The target was a putative restriction endonuclease domain-containing protein from Cyanobacteriota.

Target sequence: MVTQLQSPDKSNIIYPDDNGEPMSDNTEQFRLIVWLKENLELLFANVANVFVAGNLLWYPVEGNNKISQAPDAMVVFGRPKGYRGSYQQWNEDNIAPQVVFEIWSPGNRLTPMIQKFKFYERYGVEEYYLFDPQTLELTGWQRVEEELEAIEQIDGWISPRLGVRFGLSETGLEMFGPSGEPFVSFVELAQLIQQAETRAQQAELRVQQAEEQVQQAESLLEQERSRSQALELRLREMGIDPNEL

Starting nanobody: QVQLQESGGGLVQAGGSLRLSCTTSGFTFSTLYMSWFRQAPGEEREFVGEIYIVLDVPRYADSVKGRFTISRDNAKNTFYLQMNSLKTEDTAVYYCARSNRGRPGYSAEAADPWGQGTQVTVSS

Computed backbone of the complex, before any changes:
């Protein structure tokens, strides 16, 4: 609502947390956004000054609440984790998100896509990745000076900021952390944990079996040592020096 | 301005070991990767390995995997290349480099600035 008063002081401007747009248009887009955000969060969980968000409104300009975008996922190096109603850049040491992801949906059209690209280019995004789950196409841009320039070969590309490698397969987008571990769903993570627990149990059993074999061998050695001592004693009782045989 | 100085090069027999050091100054939070490259006479600079600073994760060229190890000592602002099982083919000038912000650290074109280099010679 526009008031009839004089131009408001910058301190009077309200920055909404919600722009009235849905967080996602379909279940596949939502699944991919969650997958991205959770895996990026996990990747940087132990790095205090890396902030990861999904569908958070970003206001780059103080005093203008009409300039905003909500990236499907964003990563901000140099800012702490924790709650935000929105990302108000002037309250964040004026640090812009450096890496932004967008998941294309059938409801997205050319004009909104161009507006997002221009926004990210204008406000300092260093890496912009756009994935279309319908065509299984990934497009990426990297900042060179003031412009976002297209990445010519996106399959196998390693994000300078994230250390993440992008892959494209018949089933879609794959992403791998700097150690080569794949981004996984929560279900896949649970399965990997169970497999690791099973392998640990099997390794423990092999250790127990090896310890039993050592104990058995030590017992047999003690039996042979005792037998040898008994025979030596018996030979000495007969007047025979076993060291002279 | 980031400044880089390599040291630790020298003459070593094949099968031997050598540790190179790269002392850095002026690290910033925007320094994401530190890399090792090498250049034999008459050849282009070849990627050897790098370390992703944020997560402290190294990556190696196939030709040196299992033989070379990259590590870092934050307290000394020093970046190391431990070279084991050296071969005569490893003879080169070794450079450390910072990867430019916004560029991958894999190619020589992405690295800026460079150190002056240190000679490693592996004799048979």
């Amino acid at each position: 609502m526009v008031t009839q008063l004089q131009s408001p002081d910058k301190s009077n401007i309200i920055y909404p947390d919600d722009n009235g747009e849905p967080m996602s248009d379909n279940t596949e887009q939502f699944r991919l956004i969650v997958w991205l955000k959770e895996n990026l969060e996990l990747l940087f969980a132990n790095v205090a000054n890396v902030f990861v968000a999904g569908n958070l409104l970003w206001y780059p300009v103080e005093g203008n609440n009409k300039i905003s975008q909500a990236p499907d996922a964003m990563v901000v190096f140099g800012r702490p984790k924790g709650y935000r109603g929105s990302y108000q850049q002037w309250n964040e040491d004026n640090i812009a998100p450096q890496v932004v992801f967008e998941i294309w949906s059938p409801g997205n059209r050319l004009t909104p896509m161009i507006q997002k690209f221009k926004f990210y280019e204008r406000y300092g995004v260093e890496e912009y990745y756009l994935f279309d789950p319908q065509t299984l196409e990934l497009t990426g841009w990297q900042r060179v000076e003031e412009e976002l320039e297209a990445i010519e070969q996106i399959d196998g590309w390693i994000s300078p900021r994230l250390g993440v490698r992008f892959g494209l397969s018949e089933t879609g987008l794959e992403m791998f952390g700097p150690s080569g571990e794949p981004f996984v769903s929560f279900v896949e993570l649970a399965q990997l944990i169970q497999q690791a627990e099973t392998r640990a149990q099997q390794a423990e059993l092999r250790v127990q079996q090896a310890e039993e074999q050592v104990q058995q061998a030590e017992s047999l050695l003690e039996q042979e040592r005792s037998r040898s001592q008994a025979l030596e004693l018996r030979l000495r009782e007969m007047g025979i020096d076993p060291n002279e045989l | 301005q980031v400044q880089l100085q390599e040291s630790g090069g020298g003459l070593v027999q094949a099968g031997g070991s050598l540790r190179l050091s790269c002392t850095t100054s002026g690290f910033t939070f925007s320094t994401l990767y530190m890399s090792w490259f090498r250049q034999a006479p008459g050849e282009e600079r070849e990627f050897v390995g790098e370390i992703y600073i944020v997560l402290d994760v190294p990556r190696y060229a196939d030709s040196v995997k299992g033989r070379f190890t990259i590590s870092r000592d934050n307290a000394k602002n020093t970046f190391y290349l431990q070279m084991n099982s050296l071969k005569t083919e490893d003879t080169a000038v070794y450079y450390c480099a910072r990867s430019n912000r916004g560029r991958p650290g894999y190619s020589a074109e992405a690295a800026d600035p460079w150190g002056q280099g240190t000679q490693v010679t592996v004799s048979s």

Every structure and binding outcome described here was predicted by computation, and none was measured.

The first step was Y52W+L55Y, both in the nanobody's CDR2 loop. Tyr52 had hydrogen-bonded to the backbone of target Arg161 and lain against Leu162 and Pro178, while Leu55 had touched target Leu43, Phe44 and Pro178. The variant was predicted to bind far worse than the starting design. No reliable pose emerged, so crowding by the larger rings remained only a possible explanation.

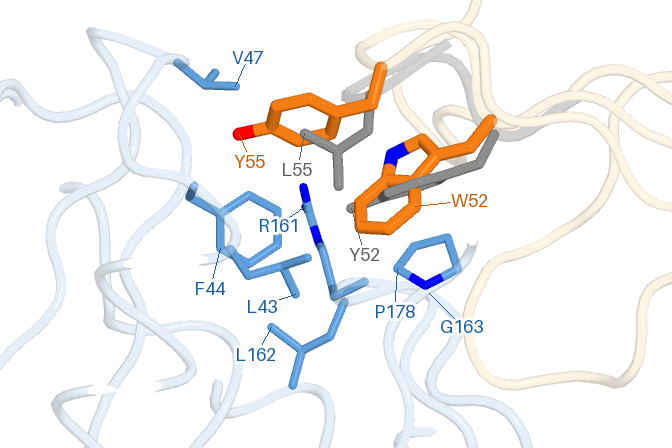
Y52W+L55Y is overlaid on the earlier pose near target Leu43, Phe44, Arg161 and Pro178, with old side chains gray, new ones orange and target residues blue. Here and below, any dashes link polar atoms that lie close in one sampled model; the text follows the consensus of the predictions, so the two can differ.

Y52S+R59W shortened the same tyrosine and replaced CDR2 Arg59, which had grazed target Ile158, Gly163 and Pro178. This pair scored far below the starting design and could not be placed with confidence. Serine probably lacked tyrosine's reach and packing surface, although the new tryptophan may also have interfered.

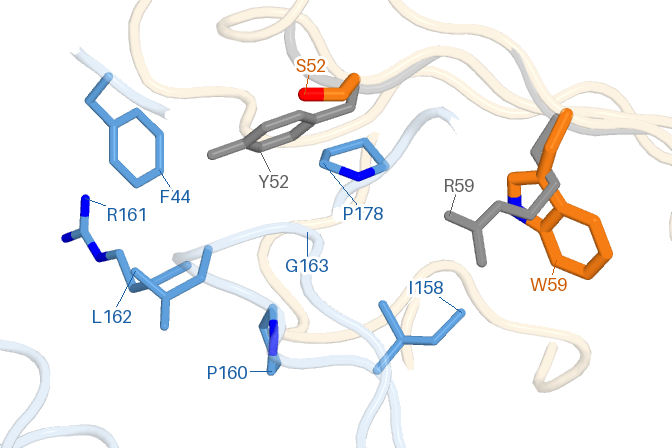
Y52S+R59W is overlaid on the earlier pose near target Ile158, Arg161, Leu162 and Pro178.

G105E added an acidic side chain at a CDR3 position that had made no consistent target contact. The replacement was predicted to improve binding, and the variant became the parent sequence for further steps. Glu105 only brushed target Gly156, but nanobody Leu32 gained packing against target Pro160, as did Arg59 against target Ile158. The benefit may therefore have been indirect, through the shape or seating of the loops.

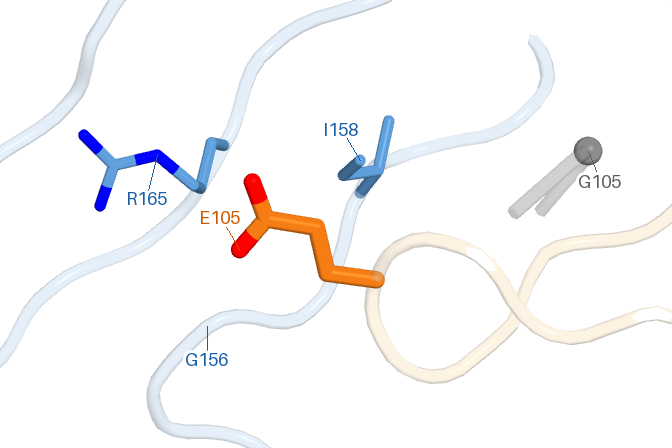
G105E is shown near target Gly156, Ile158 and Arg165, with the earlier binder overlaid on the new pose.

Y52W+L55Y was then applied to this parent sequence. Here Tyr52 had bonded to the backbone of target Arg161 and Leu162 amid Phe44, Gly163 and Pro178, and Leu55 had retained its hydrophobic partners. The calculation strongly disfavored the pair, again without a dependable pose. Glu105 evidently did not compensate for these replacements.

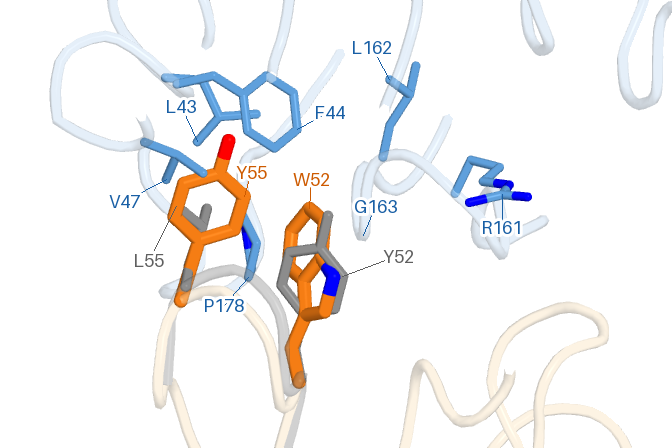
Y52W+L55Y is overlaid on the parent pose beside target Leu43, Phe44, Leu162 and Pro178.

The next step was Y33W+P104Q. In CDR1, Tyr33 had rested on target Pro160 and bonded to the backbone of Ser159, Pro160 and Gly163; in CDR3, Pro104 had scarcely reached target Trp157. The variant outperformed the parent sequence in silico by a wide margin and took its place.

Trp33 spread across target Ile158, Pro160 and Gly163, keeping the bond to Pro160. Gln104 bonded to the backbone of target Gln153 and Asp155 and lay against Gln153 and Gly156. Target Ile158 lost its packing with nanobody Arg59 but gained a backbone-to-backbone hydrogen bond with Arg103. A broader ring and a better anchored CDR3 were both plausible causes, and their contributions could not be separated.

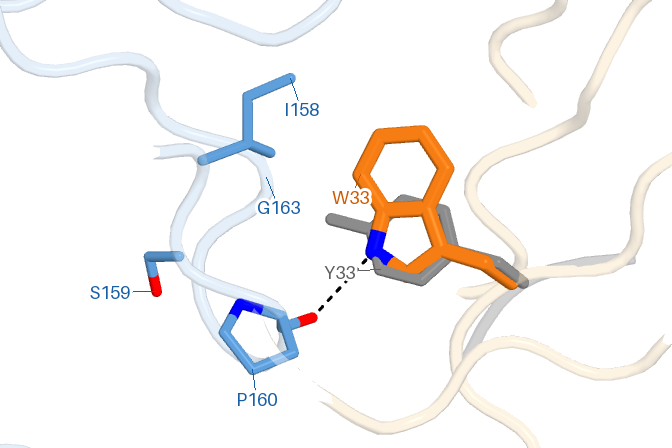
Y33W is shown with target Ile158, Ser159, Pro160 and Gly163.

W33F+D56G altered that tryptophan together with CDR2 Asp56, which had no regular partner on the target. The result was predicted to bind worse. Phe33 touched only target Pro160, and Gly56 made no lasting contact. Phenylalanine's smaller ring, which has no hydrogen-bond donor, probably contributed, though glycine could also have loosened CDR2.

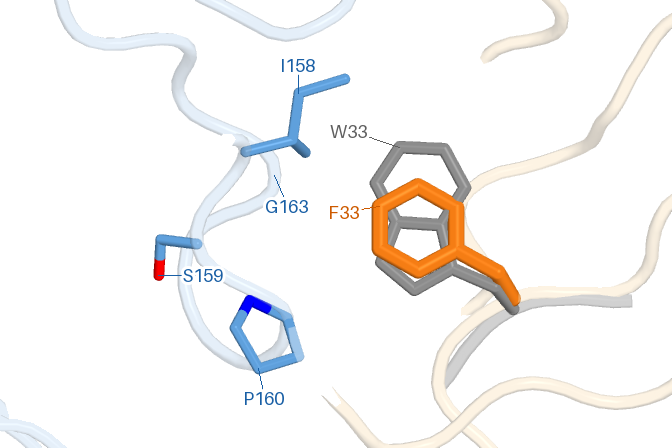
W33F is shown beside target Ile158, Pro160 and Gly163.

R103W replaced the CDR3 residue whose backbone had paired with that of target Ile158. It was predicted to impair binding severely. Trp103 lay against target Trp157, but the pairing disappeared, along with a backbone bond from nanobody Gly102 to target Gln142 and the packing of Leu32 and Trp33 on target Pro160. Even a main-chain bond can depend on the side chain, and the bulky ring seemed to have shifted the loop.

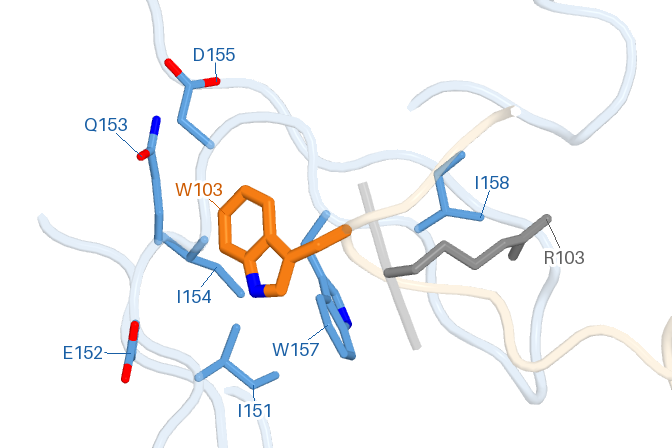
R103W is shown near target Gln153, Asp155, Trp157 and Ile158.

In E105T, threonine replaced a glutamate that by now rested against target Ile158. The variant scored far below the parent sequence. Thr105 held no stable contact, nanobody Leu32 and Trp33 lost their packing on target Pro160, and Gly102 lost its bond to target Gln142. Since glutamate had also surpassed glycine, its length or charge probably helped to position CDR3.

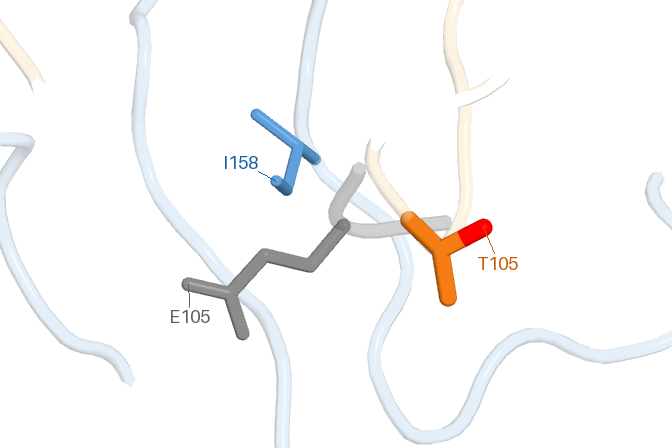
E105T is shown next to target Ile158.

S30D+Q104E introduced two carboxylates. CDR1 Ser30 had lacked a steady partner, whereas Gln104 had bonded to the backbone of target Gln153 and Asp155. The pair was disfavored by the calculation. Asp30 skimmed target Arg161, and Glu104 kept only its packing on target Gly156. Nanobody Gly102 and Arg103 lost their backbone bonds, and Leu32 left target Pro160. Glutamate cannot donate hydrogen bonds to backbone carbonyls as glutamine can, a likely cause, although Asp30 may have shared the blame.

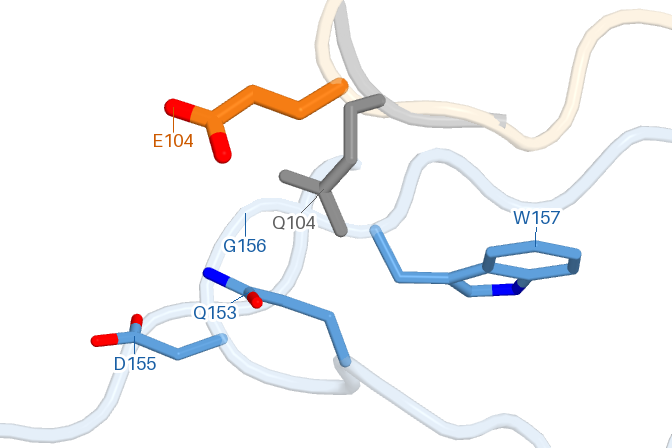
Q104E is shown with target Gln153, Asp155, Gly156 and Trp157.

W33F+Y52L changed both aromatic residues that had packed along the target's Ile158 to Gly163 stretch and bonded to its backbone. The variant underperformed heavily in silico. No trustworthy pose was available to explain this, but neither new side chain could form hydrogen bonds, and both offered less surface.

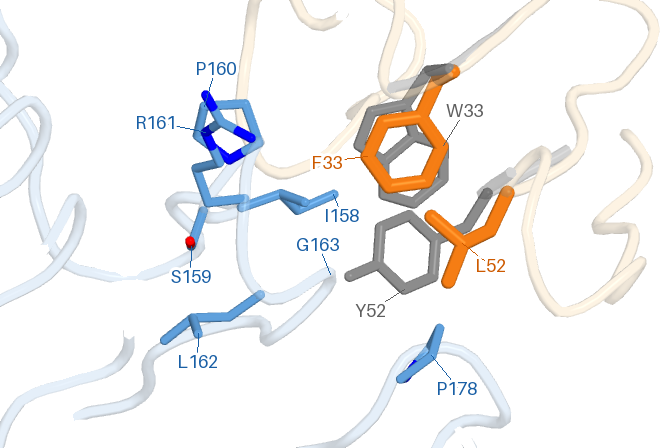
W33F+Y52L is overlaid on the parent pose near target Ile158, Pro160, Arg161 and Leu162.

V54E+A110G followed. CDR2 Val54 had touched target Phe44, Val47 and Phe77, while CDR3 Ala110 had made no persistent contact. This variant was predicted to bind better and became the parent sequence. Glu54 still met both phenylalanines, presumably through its methylene groups, but no longer Val47, and Gly110 found no partner. These contacts did not explain the gain.

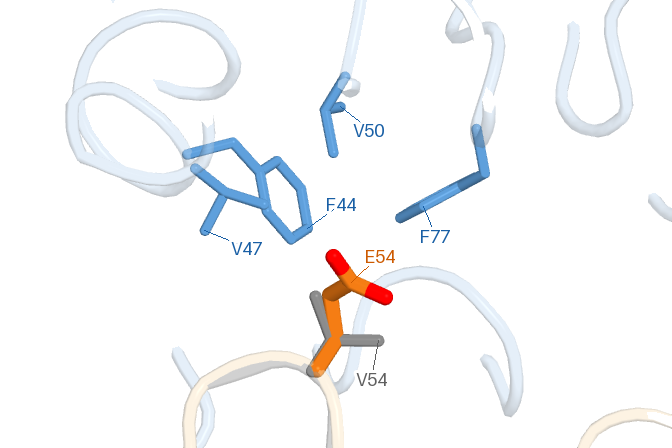
V54E is shown among target Phe44, Val47, Val50 and Phe77.

W33F+Q104E replaced the nanobody side chains that had bonded to the target backbone at Pro160 and at Gln153 and Asp155, respectively. The calculation disfavored it by a large margin. Phe33 retained only packing on target Pro160, and Glu104 on target Gln153. Removing hydrogen-bond donors from two loops at once was the likely cost.

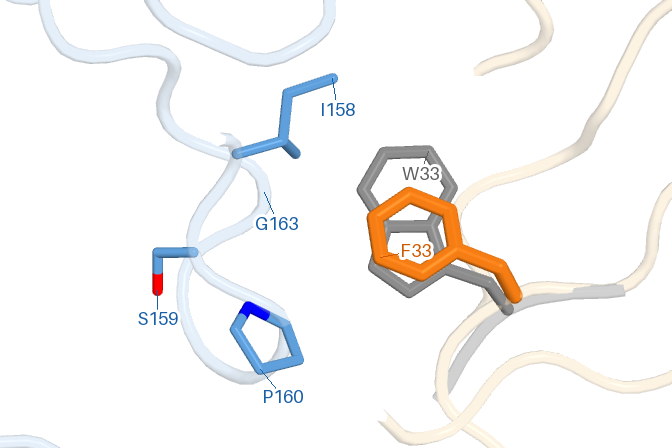
W33F is shown against target Ile158, Ser159, Pro160 and Gly163.

G102W placed a large ring on the CDR3 glycine whose backbone had bonded to target Gln142. Predicted binding became far worse. Trp102 made only glancing contact with target Trp157 and Pro160. Nanobody Arg103 lost its bond to target Ile158, Trp33 its packing on target Pro160, and Val57 its contact with target Ser179. The loop apparently needed glycine's small size or backbone freedom.

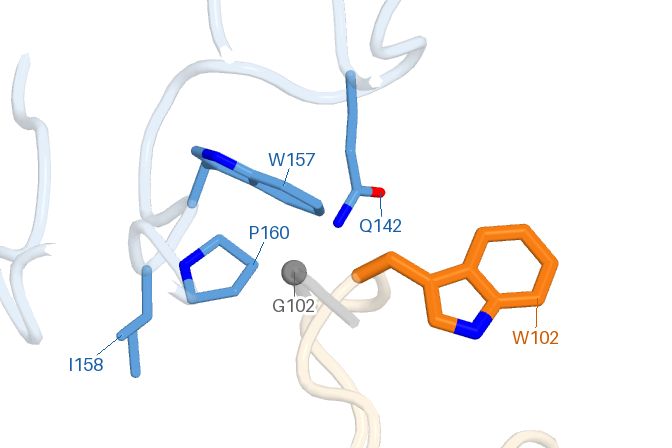
G102W is shown near target Gln142, Trp157, Ile158 and Pro160.

L32D+R101K changed a CDR1 leucine that had lain on target Pro160 and Arg161, and a CDR3 arginine that had touched target Val144. It scored far below the parent sequence. Asp32 formed no steady contact, even with the positively charged Arg161, and Lys101 merely grazed target Gln142 and Pro160. Nanobody Trp33 and Tyr52 also lost contacts. Nonpolar packing may have mattered more than charge pairing here, though neither replacement was tested alone.

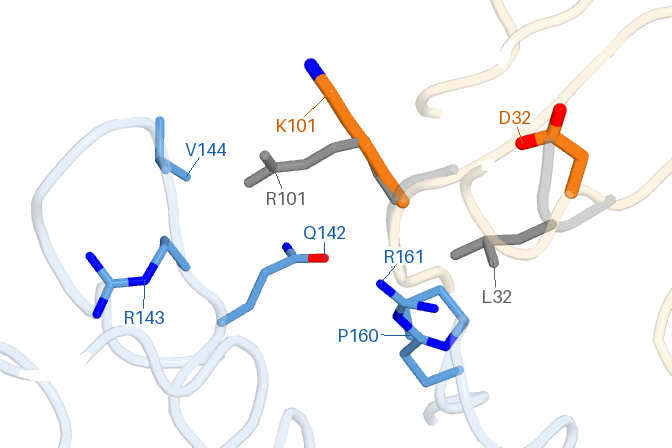
L32D+R101K is shown with target Gln142, Val144, Pro160 and Arg161.

V57L+R103D enlarged a CDR2 valine that had rested on target Pro178 and Ser179, and reversed the charge of the residue paired with target Ile158. The combination was predicted to impair binding greatly and yielded no credible pose. Disturbance of CDR3 would have been consistent with R103W, but an effect of Leu57 could not be excluded.

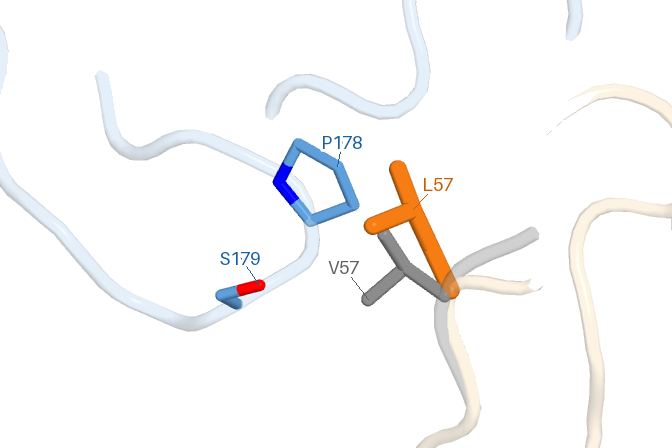
V57L is overlaid on the parent pose beside target Pro178 and Ser179.

G102Y put tyrosine in place of the glycine bonded to target Gln142. The variant greatly underperformed the parent sequence in silico. Tyr102 leaned on Gln142 without that bond, and nanobody Arg101 gained contact with target Ile158. However, Arg103 and Gln104 lost their bonds to target Ile158 and Gln153, respectively, and Trp33 lost its packing on target Pro160. As with tryptophan, added bulk appeared to pull CDR3 out of register.

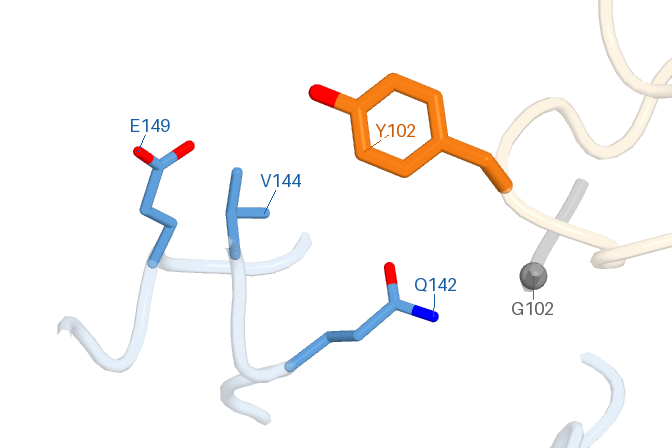
G102Y is shown near target Gln142, Val144 and Glu149, with the earlier binder overlaid on the new pose.

The best design overall carried Y33W+V54E+P104Q+G105E+A110G. It was predicted to bind far better than the starting nanobody, and its interface was modelled with confidence.

Final sequence: QVQLQESGGGLVQAGGSLRLSCTTSGFTFSTLWMSWFRQAPGEEREFVGEIYIELDVPRYADSVKGRFTISRDNAKNTFYLQMNSLKTEDTAVYYCARSNRGRQEYSAEGADPWGQGTQVTVSS

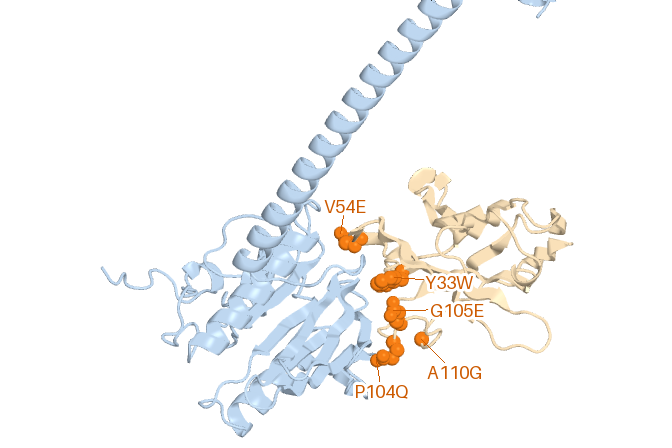
The whole final complex is shown with the target pale blue, the binder pale orange and the side chains that differ from the start as orange spheres.

Overall, the predictions favored a binder that hydrogen-bonded to the target's exposed backbone and covered the nonpolar surface beside it. Aromatic side chains bearing donors, Trp33 and Tyr52, served both purposes along target Ile158 to Gly163, with Leu32 packing alongside. Leu55 covered target Leu43 and Phe44, Val57 and Arg59 met target Pro178, and position 54 tolerated glutamate. In CDR3, the preferred arrangement had Arg101 against target Val144, Gly102 and Arg103 making main-chain bonds, a neutral amide at 104, and glutamate at 105 against target Ile158.

The clearest things to avoid, each disfavored on its own, were large rings at nanobody position 102, tryptophan at 103 and threonine at 105. Paired replacements also argued, less directly, against removing the donors at 33 or 104, exchanging Tyr52, or placing an acid at 32.